# Minibinder mutations at the interface with an Actinomycetes DUF4129 protein

Target, a DUF4129 domain-containing protein from Actinomycetes (possibly a single domain of it): QLRADAERSARSGDWDEATVLRFRALARGLLERDLIDPAPGATAQSIARDISTAFPIESAAVRSAAASFDDVRYLRHPATEQSYSELAATDDRLVALRPELVIS

Starting design, a 77-residue minibinder: PSESIELLEKIFEQRDEVFDELDAQKDEEVEEAGGDEELVEKIKEKYQKKYEKLLRKLDEAHDNGEPPDEVYEEALA

Predicted complex (target, then binder):
Amino acid sequence: QLRADAERSARSGDWDEATVLRFRALARGLLERDLIDPAPGATAQSIARDISTAFPIESAAVRSAAASFDDVRYLRHPATEQSYSELAATDDRLVALRPELVIS
Amino acid sequence: PSESIELLEKIFEQRDEVFDELDAQKDEEVEEAGGDEELVEKIKEKYQKKYEKLLRKLDEAHDNGEPPDEVYEEALA
Repeated sequence: QLRADAERSARSGDWDEATVLRFRALARGLLERDLIDPAPGATAQSIARDISTAFPIESAAVRSAAASFDDVRYLRHPATEQSYSELAATDDRLVALRPELVIS
Repeated sequence: PSESIELLEKIFEQRDEVFDELDAQKDEEVEEAGGDEELVEKIKEKYQKKYEKLLRKLDEAHDNGEPPDEVYEEALA
């Protein structure tokens, strides 16, 4: 499972791989719950915006998670233990949250 | 959802290939610099701006409902 693979990479000190795998796990988990539906051409940022619609209270955290993914995967910035830990905490909260419909 | 997950991963894989091509262009320019450390740093800064621009343009194209193909072509030109 992606989440378990991310944790194994983190235990090995491979924060780059851990970050990539954990964000994929985060997105996949929400997709499996039908809370996001990425289209062709989706970006980590567009996925974060979709997640923010489902969970507005997590908006800042998911933007940071997407930025960490982009930093590692596309912008050539190495991940750190700290940035992975923040991403992992965000993922844990999203897994535990029950979606409430946005009532406006 | 497994079809959507596979699509998402394929999109990121294609994106990785384009960014890796930009890295190859950067590496070629660095090789041509012949050990000139100041020029090497300028080349790295130029390509960092290219990576940032490409990522921004891809997000803009997605928000506009446009495919990424032209953005990729422009980035590699």

The site on the target comprised a helical stretch from Arg24 to Glu32, a loop from Pro38 to Thr43 leading to Ser46 and Arg49, and a segment from Phe69 to His77 containing Arg73, Tyr74, Leu75 and Arg76. The starting binder met this surface with helices 1 and 2. All structures and binding effects described here were computed, not measured in a laboratory. Each round tested a binder mutation against the baseline, the best design up to that point.

## Helix 2 and the N-terminal half of helix 1

In round 1, Asp59Gln in helix 2 was predicted to strengthen binding, and it entered the baseline. Glutamine kept the aspartate's hydrogen bond and packing with target Thr43 but gave up its salt bridge to target Arg49. Elsewhere, binder Asp20 gained a salt bridge to target Arg73, while binder Glu9 lost one to target Arg24. A longer, non-acidic side chain may suit this position, although the contacts did not settle why.

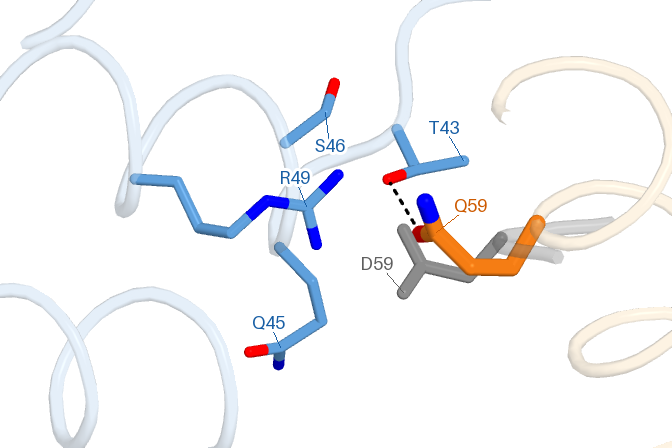
Asp59Gln beside target Thr43, Gln45, Ser46 and Arg49, with the old side chain gray, the new one orange and target residues blue. Only one of the repeated predictions is pictured each time, with dashes for its possible hydrogen bonds; the discussion ignores those that don't recur across predictions.

Round 2 tested Ile5Leu, near the start of helix 1, and predicted affinity was essentially unchanged. Leucine still lay against target Arg28 and Leu31 but no longer reached Glu32. The similarly sized aliphatic side chains appeared interchangeable, and the baseline kept isoleucine.

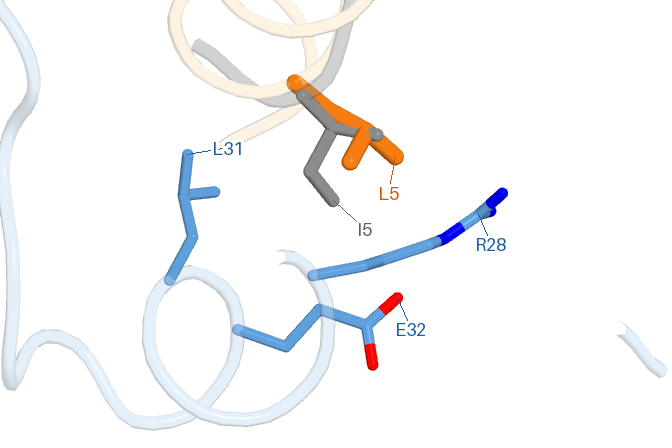
Ile5Leu with target Arg28, Leu31 and Glu32.

With Tyr51Lys in round 3, the modelled interaction became much stronger, and the mutation was carried forward. The tyrosine, in helix 2, had rested against target Arg76. Lysine instead hydrogen-bonded to the backbone of target Tyr74 and lay along Tyr74 and Leu75. Its flexible carbon chain and terminal amine probably fitted better because they could cover nonpolar surface and reach a backbone carbonyl at once.

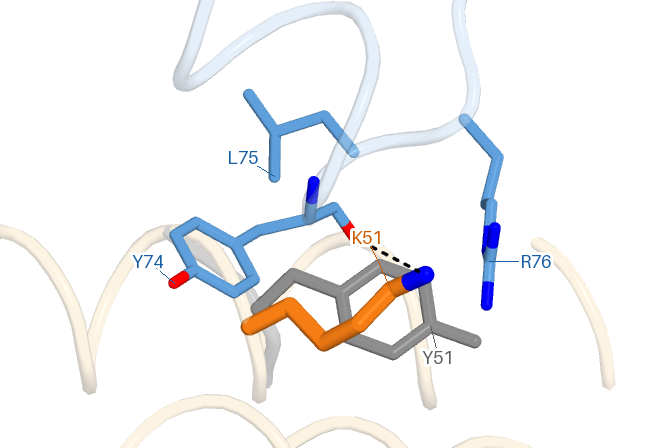
Tyr51Lys with target Tyr74, Leu75 and Arg76.

Phe12Trp in helix 1 was predicted to boost binding in round 4 and joined the baseline. Phenylalanine had contacted target Arg24 and Phe69, whereas tryptophan contacted Arg24 and Ala27. The larger ring may have filled the space beside this target helix more completely.

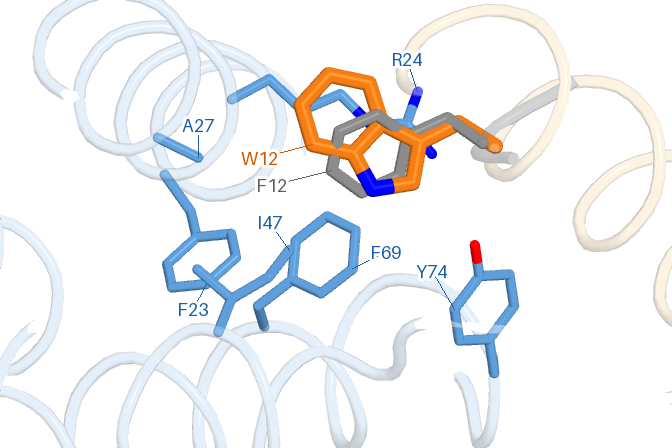
Phe12Trp among target Phe23, Arg24, Ala27, Ile47, Phe69 and Tyr74.

## The face of helix 1

Round 5 introduced Glu9Asp, which ranked about level with the baseline and was not kept. Glutamate had formed a salt bridge with target Arg28, which the shorter aspartate only grazed. Binder Trp12 also shifted from target Ala27 toward Ile47 and Phe69.

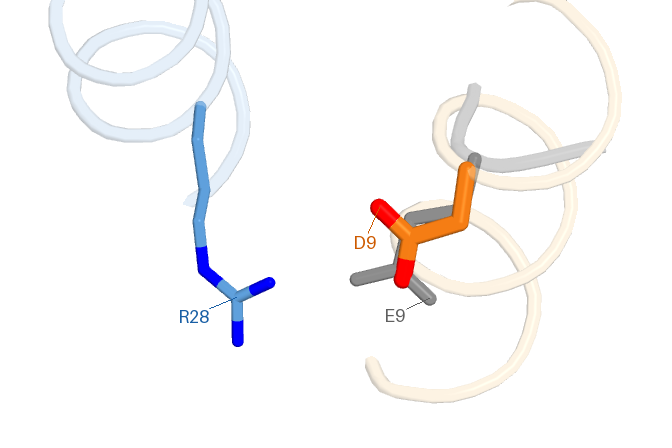
Glu9Asp with target Arg28.

Glu9Ile, in round 6, also left predicted affinity about the same, so glutamate stayed. Isoleucine removed the charge altogether and made only marginal contact with target Arg28. Together, the two variants suggested that this salt bridge contributed little.

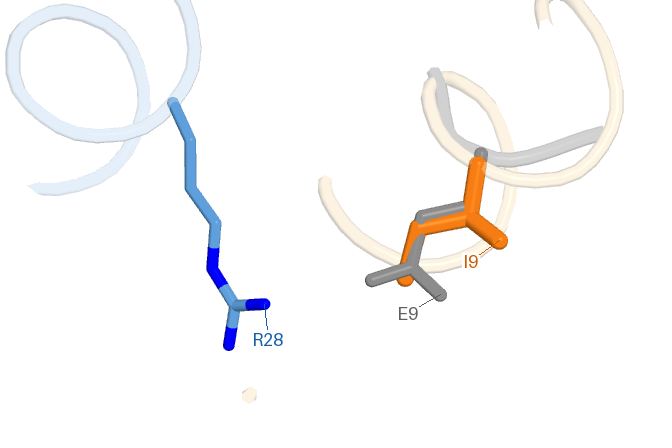
Glu9Ile with target Arg28.

In round 7, Phe19Met was predicted to diminish binding and was discarded. Both side chains sat against target Tyr74, so the difference was not a lost partner. A flat, rigid ring probably matched the tyrosine better than flexible methionine did.

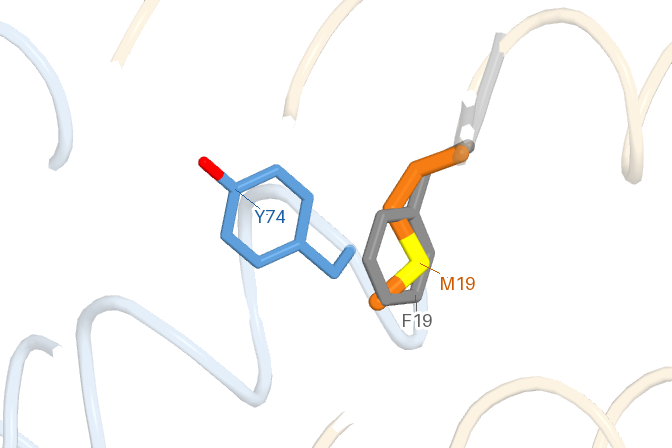
Phe19Met with target Tyr74.

Asp23Lys ranked far lower in round 8 and was rejected. The aspartate's salt bridge to target Arg76 disappeared, and lysine scarcely reached that residue. Salt bridges from binder Asp16 to target Arg24 and from binder Asp20 to target Arg73 were also lost. Placing a positive charge opposite the arginines probably disturbed the wider charge network.

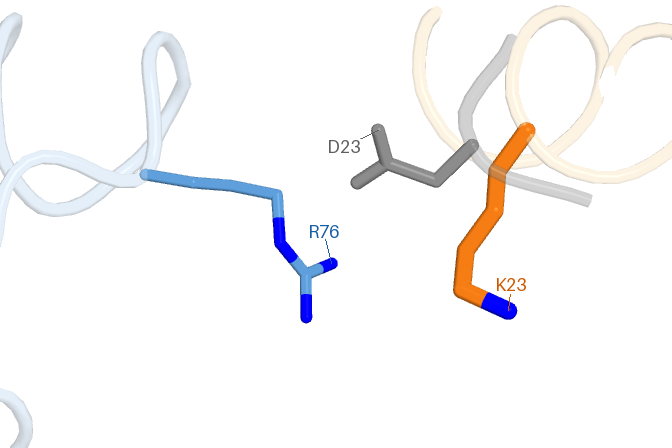
Asp23Lys with target Arg76.

## The Gly41–Thr43 loop and the flanking helices

Round 9 replaced a long helix 1 side chain through Arg15Gly, with no appreciable effect on predicted binding. Arginine had hydrogen-bonded to the backbone of target Ala42 and leaned against Thr43 and Tyr74, while glycine retained only a faint contact with Tyr74. These interactions seemed dispensable despite their central location, but the baseline kept arginine.

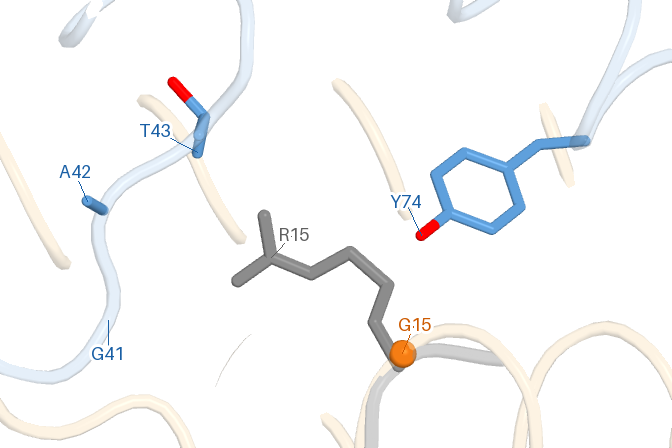
Arg15Gly with target Gly41, Ala42, Thr43 and Tyr74.

The helix 2 mutation Leu58His weakened the modelled interaction in round 10 and was dropped. Leucine had only brushed target Thr43. Histidine pressed against it and hydrogen-bonded to the backbone of target Gly41, while binder Arg15 lost its own contact with Thr43. The cost of partly burying a polar ring may have outweighed the added hydrogen bond.

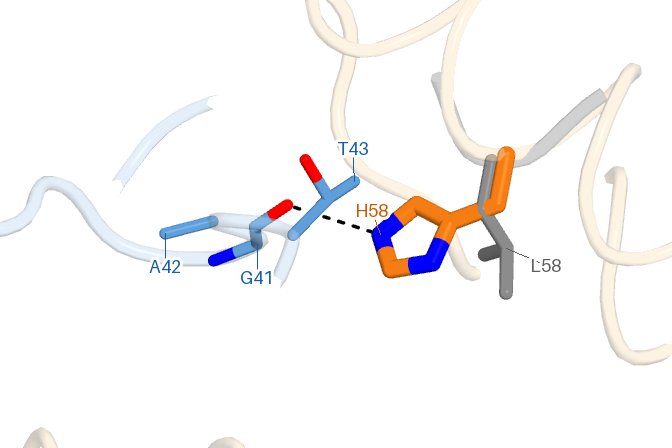
Leu58His with target Gly41, Ala42 and Thr43.

For Asp20Lys in round 11, predicted affinity was much lower, and the baseline stood. This helix 1 aspartate had bridged target Arg73 and Arg76, whereas lysine found no stable partner. Binder Asp16 also lost its salt bridge to target Arg24 and its packing with Arg73. As at binder position 23, the charge reversal probably replaced attraction with repulsion.

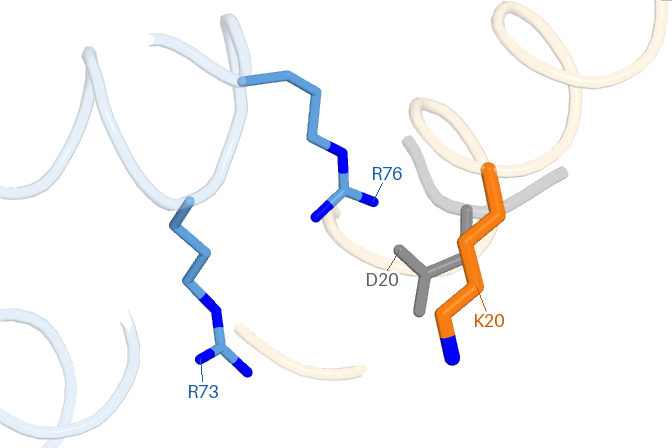
Asp20Lys with target Arg73 and Arg76.

Round 12 examined Ile5Phe, which was predicted to weaken binding and was set aside. In this baseline, isoleucine touched target Leu31 and Glu32, and phenylalanine kept only Leu31. Leucine had also lost Glu32 without penalty, so the ring's bulk or shape was the likelier cause.

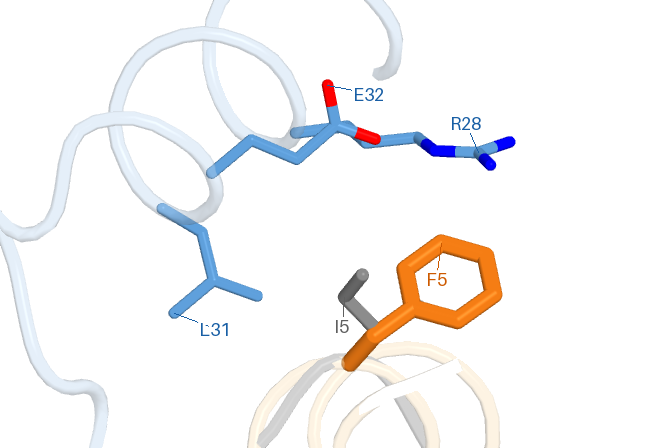
Ile5Phe with target Arg28, Leu31 and Glu32.

Asp23Leu, tested in round 13, ranked lower and was not adopted. Leucine lost the salt bridge to target Arg76 and made no lasting target contact, and binder Lys51 lost its hydrogen bond to the target Tyr74 backbone. The penalty was smaller than with lysine, suggesting that removing the acid was costly and reversing its charge added a further cost.

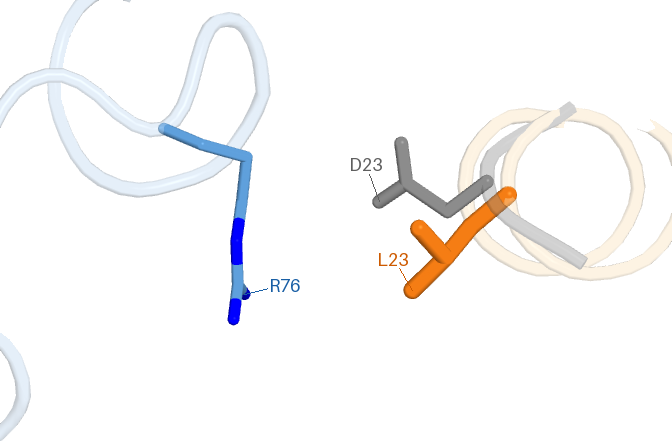
Asp23Leu with target Arg76.

## The center and edges of the interface

In round 14, Gln59Arg made little difference to predicted affinity, and glutamine was retained. Arginine stayed against target Thr43 but exchanged that hydrogen bond for one to Gln45, and it added a salt bridge to target Asp70. Binder Ile11 and Arg15 lost packing with the target loop, possibly offsetting the gain. Both long, non-acidic residues therefore appeared preferable to the original aspartate.

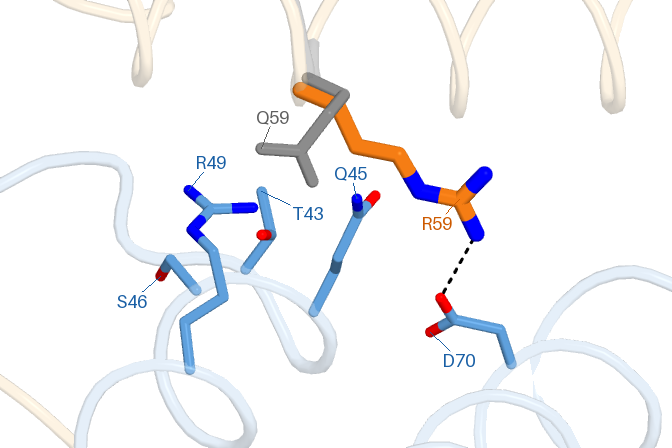
Gln59Arg with target Thr43, Gln45, Ser46, Arg49 and Asp70.

Phe19Tyr was neutral for predicted binding in round 15, leaving the baseline as it was. Tyrosine preserved the contact with target Tyr74. Set beside the methionine result, this supported a preference for an aromatic ring, with no evident benefit from the hydroxyl.

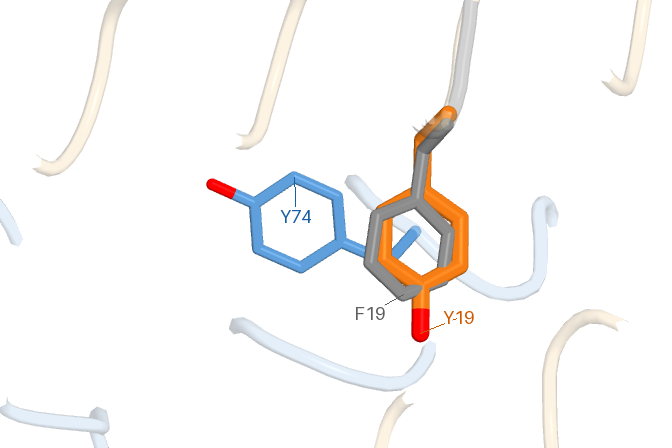
Phe19Tyr with target Tyr74.

Round 16 tried Leu7Met in helix 1, which ranked about the same and was not carried forward. Methionine maintained leucine's contact with target Pro40 and extended to Ala39, while binder Arg15 and Pro68 lost contact with target Thr43 and Gly41, respectively. Either nonpolar side chain seemed adequate against this loop.

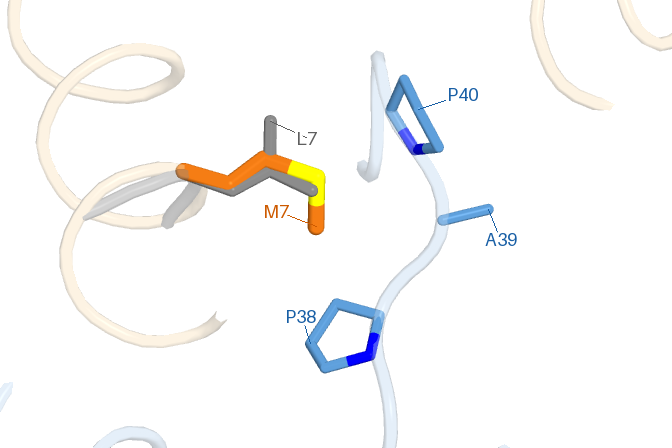
Leu7Met with target Pro38, Ala39 and Pro40.

With Gln48Tyr in round 17, the modelled interaction held steady, and glutamine remained. This helix 2 residue had hydrogen-bonded to the backbone of target Leu75. Tyrosine instead lay against Leu75 and hydrogen-bonded to target His77, apparently an even exchange.

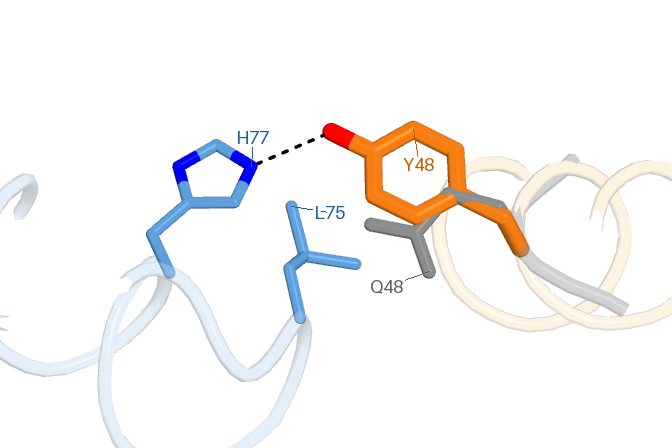
Gln48Tyr with target Leu75 and His77.

Arg15Phe, in round 18, produced no clear change in predicted affinity and was not retained. Phenylalanine lost the hydrogen bond to the target Ala42 backbone but covered Gly41 as well as Thr43 and Tyr74. With arginine, glycine and phenylalanine ranking alike, the position appeared broadly tolerant.

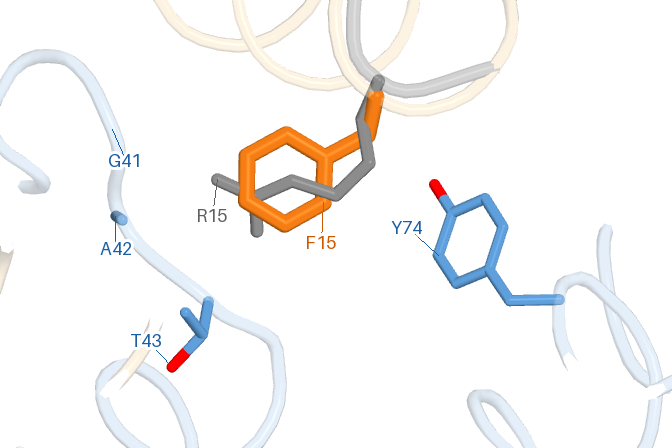
Arg15Phe with target Gly41, Ala42, Thr43 and Tyr74.

In round 19, Pro1Leu at the binder's N-terminus was predicted to diminish binding and was rejected. Proline lightly touched target Leu31 and Asp34, and leucine added only a glancing contact with Glu32, which binder Ile5 no longer reached. These marginal changes did not clearly explain the result.

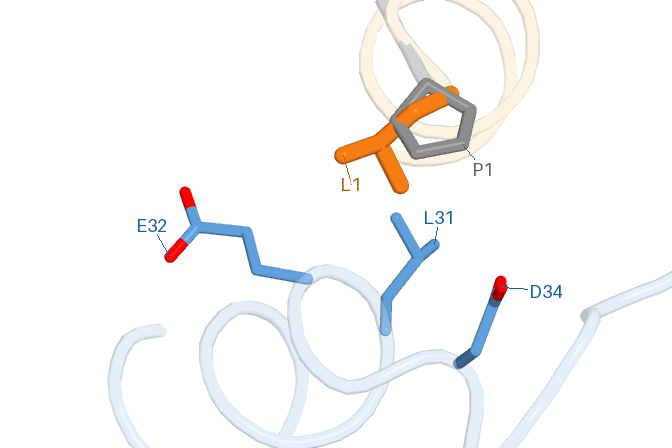
Pro1Leu with target Leu31, Glu32 and Asp34.

## The complex and the target's preferences

The best design was Phe12Trp+Tyr51Lys+Asp59Gln. It ranked far higher than the starting design, and its interface was predicted with confidence.

Final sequence: PSESIELLEKIWEQRDEVFDELDAQKDEEVEEAGGDEELVEKIKEKYQKKKEKLLRKLQEAHDNGEPPDEVYEEALA

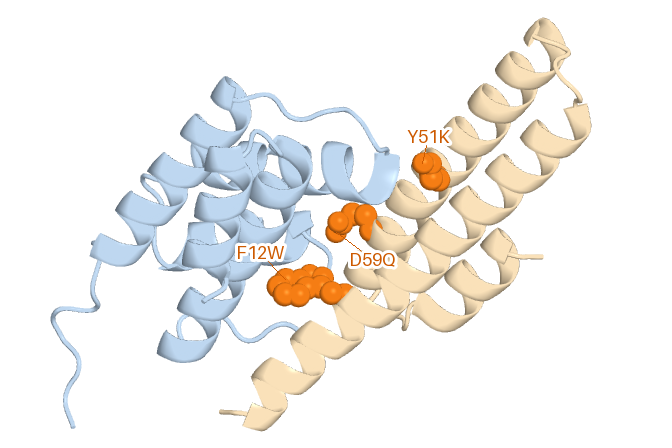
The whole final complex, with the target pale blue, the binder pale orange and the side chains that differ from the start shown as orange spheres.

The predictions favored a binder that met the target's Arg73–Arg76 segment with complementary charge and shape. Aspartates at binder positions 20 and 23 paired with those arginines, alongside Asp16, which was not itself mutated. Binder position 19 favored an aromatic ring against target Tyr74, and position 51 favored lysine reaching the Tyr74 backbone, the largest predicted gain.

Elsewhere on the binder, the predictions favored tryptophan at position 12 beside target Arg24 and Ala27, glutamine or arginine at position 59 beside target Thr43, and isoleucine or leucine at position 5 against target Leu31. Binder positions 7, 9, 15 and 48 tolerated the substitutions tried.

The predictions weighed most heavily against lysine at binder positions 20 and 23. They also disfavored leucine at 23 or 1, methionine at 19, phenylalanine at 5 and histidine at 58. An added hydrogen bond or salt bridge did not by itself ensure higher predicted affinity.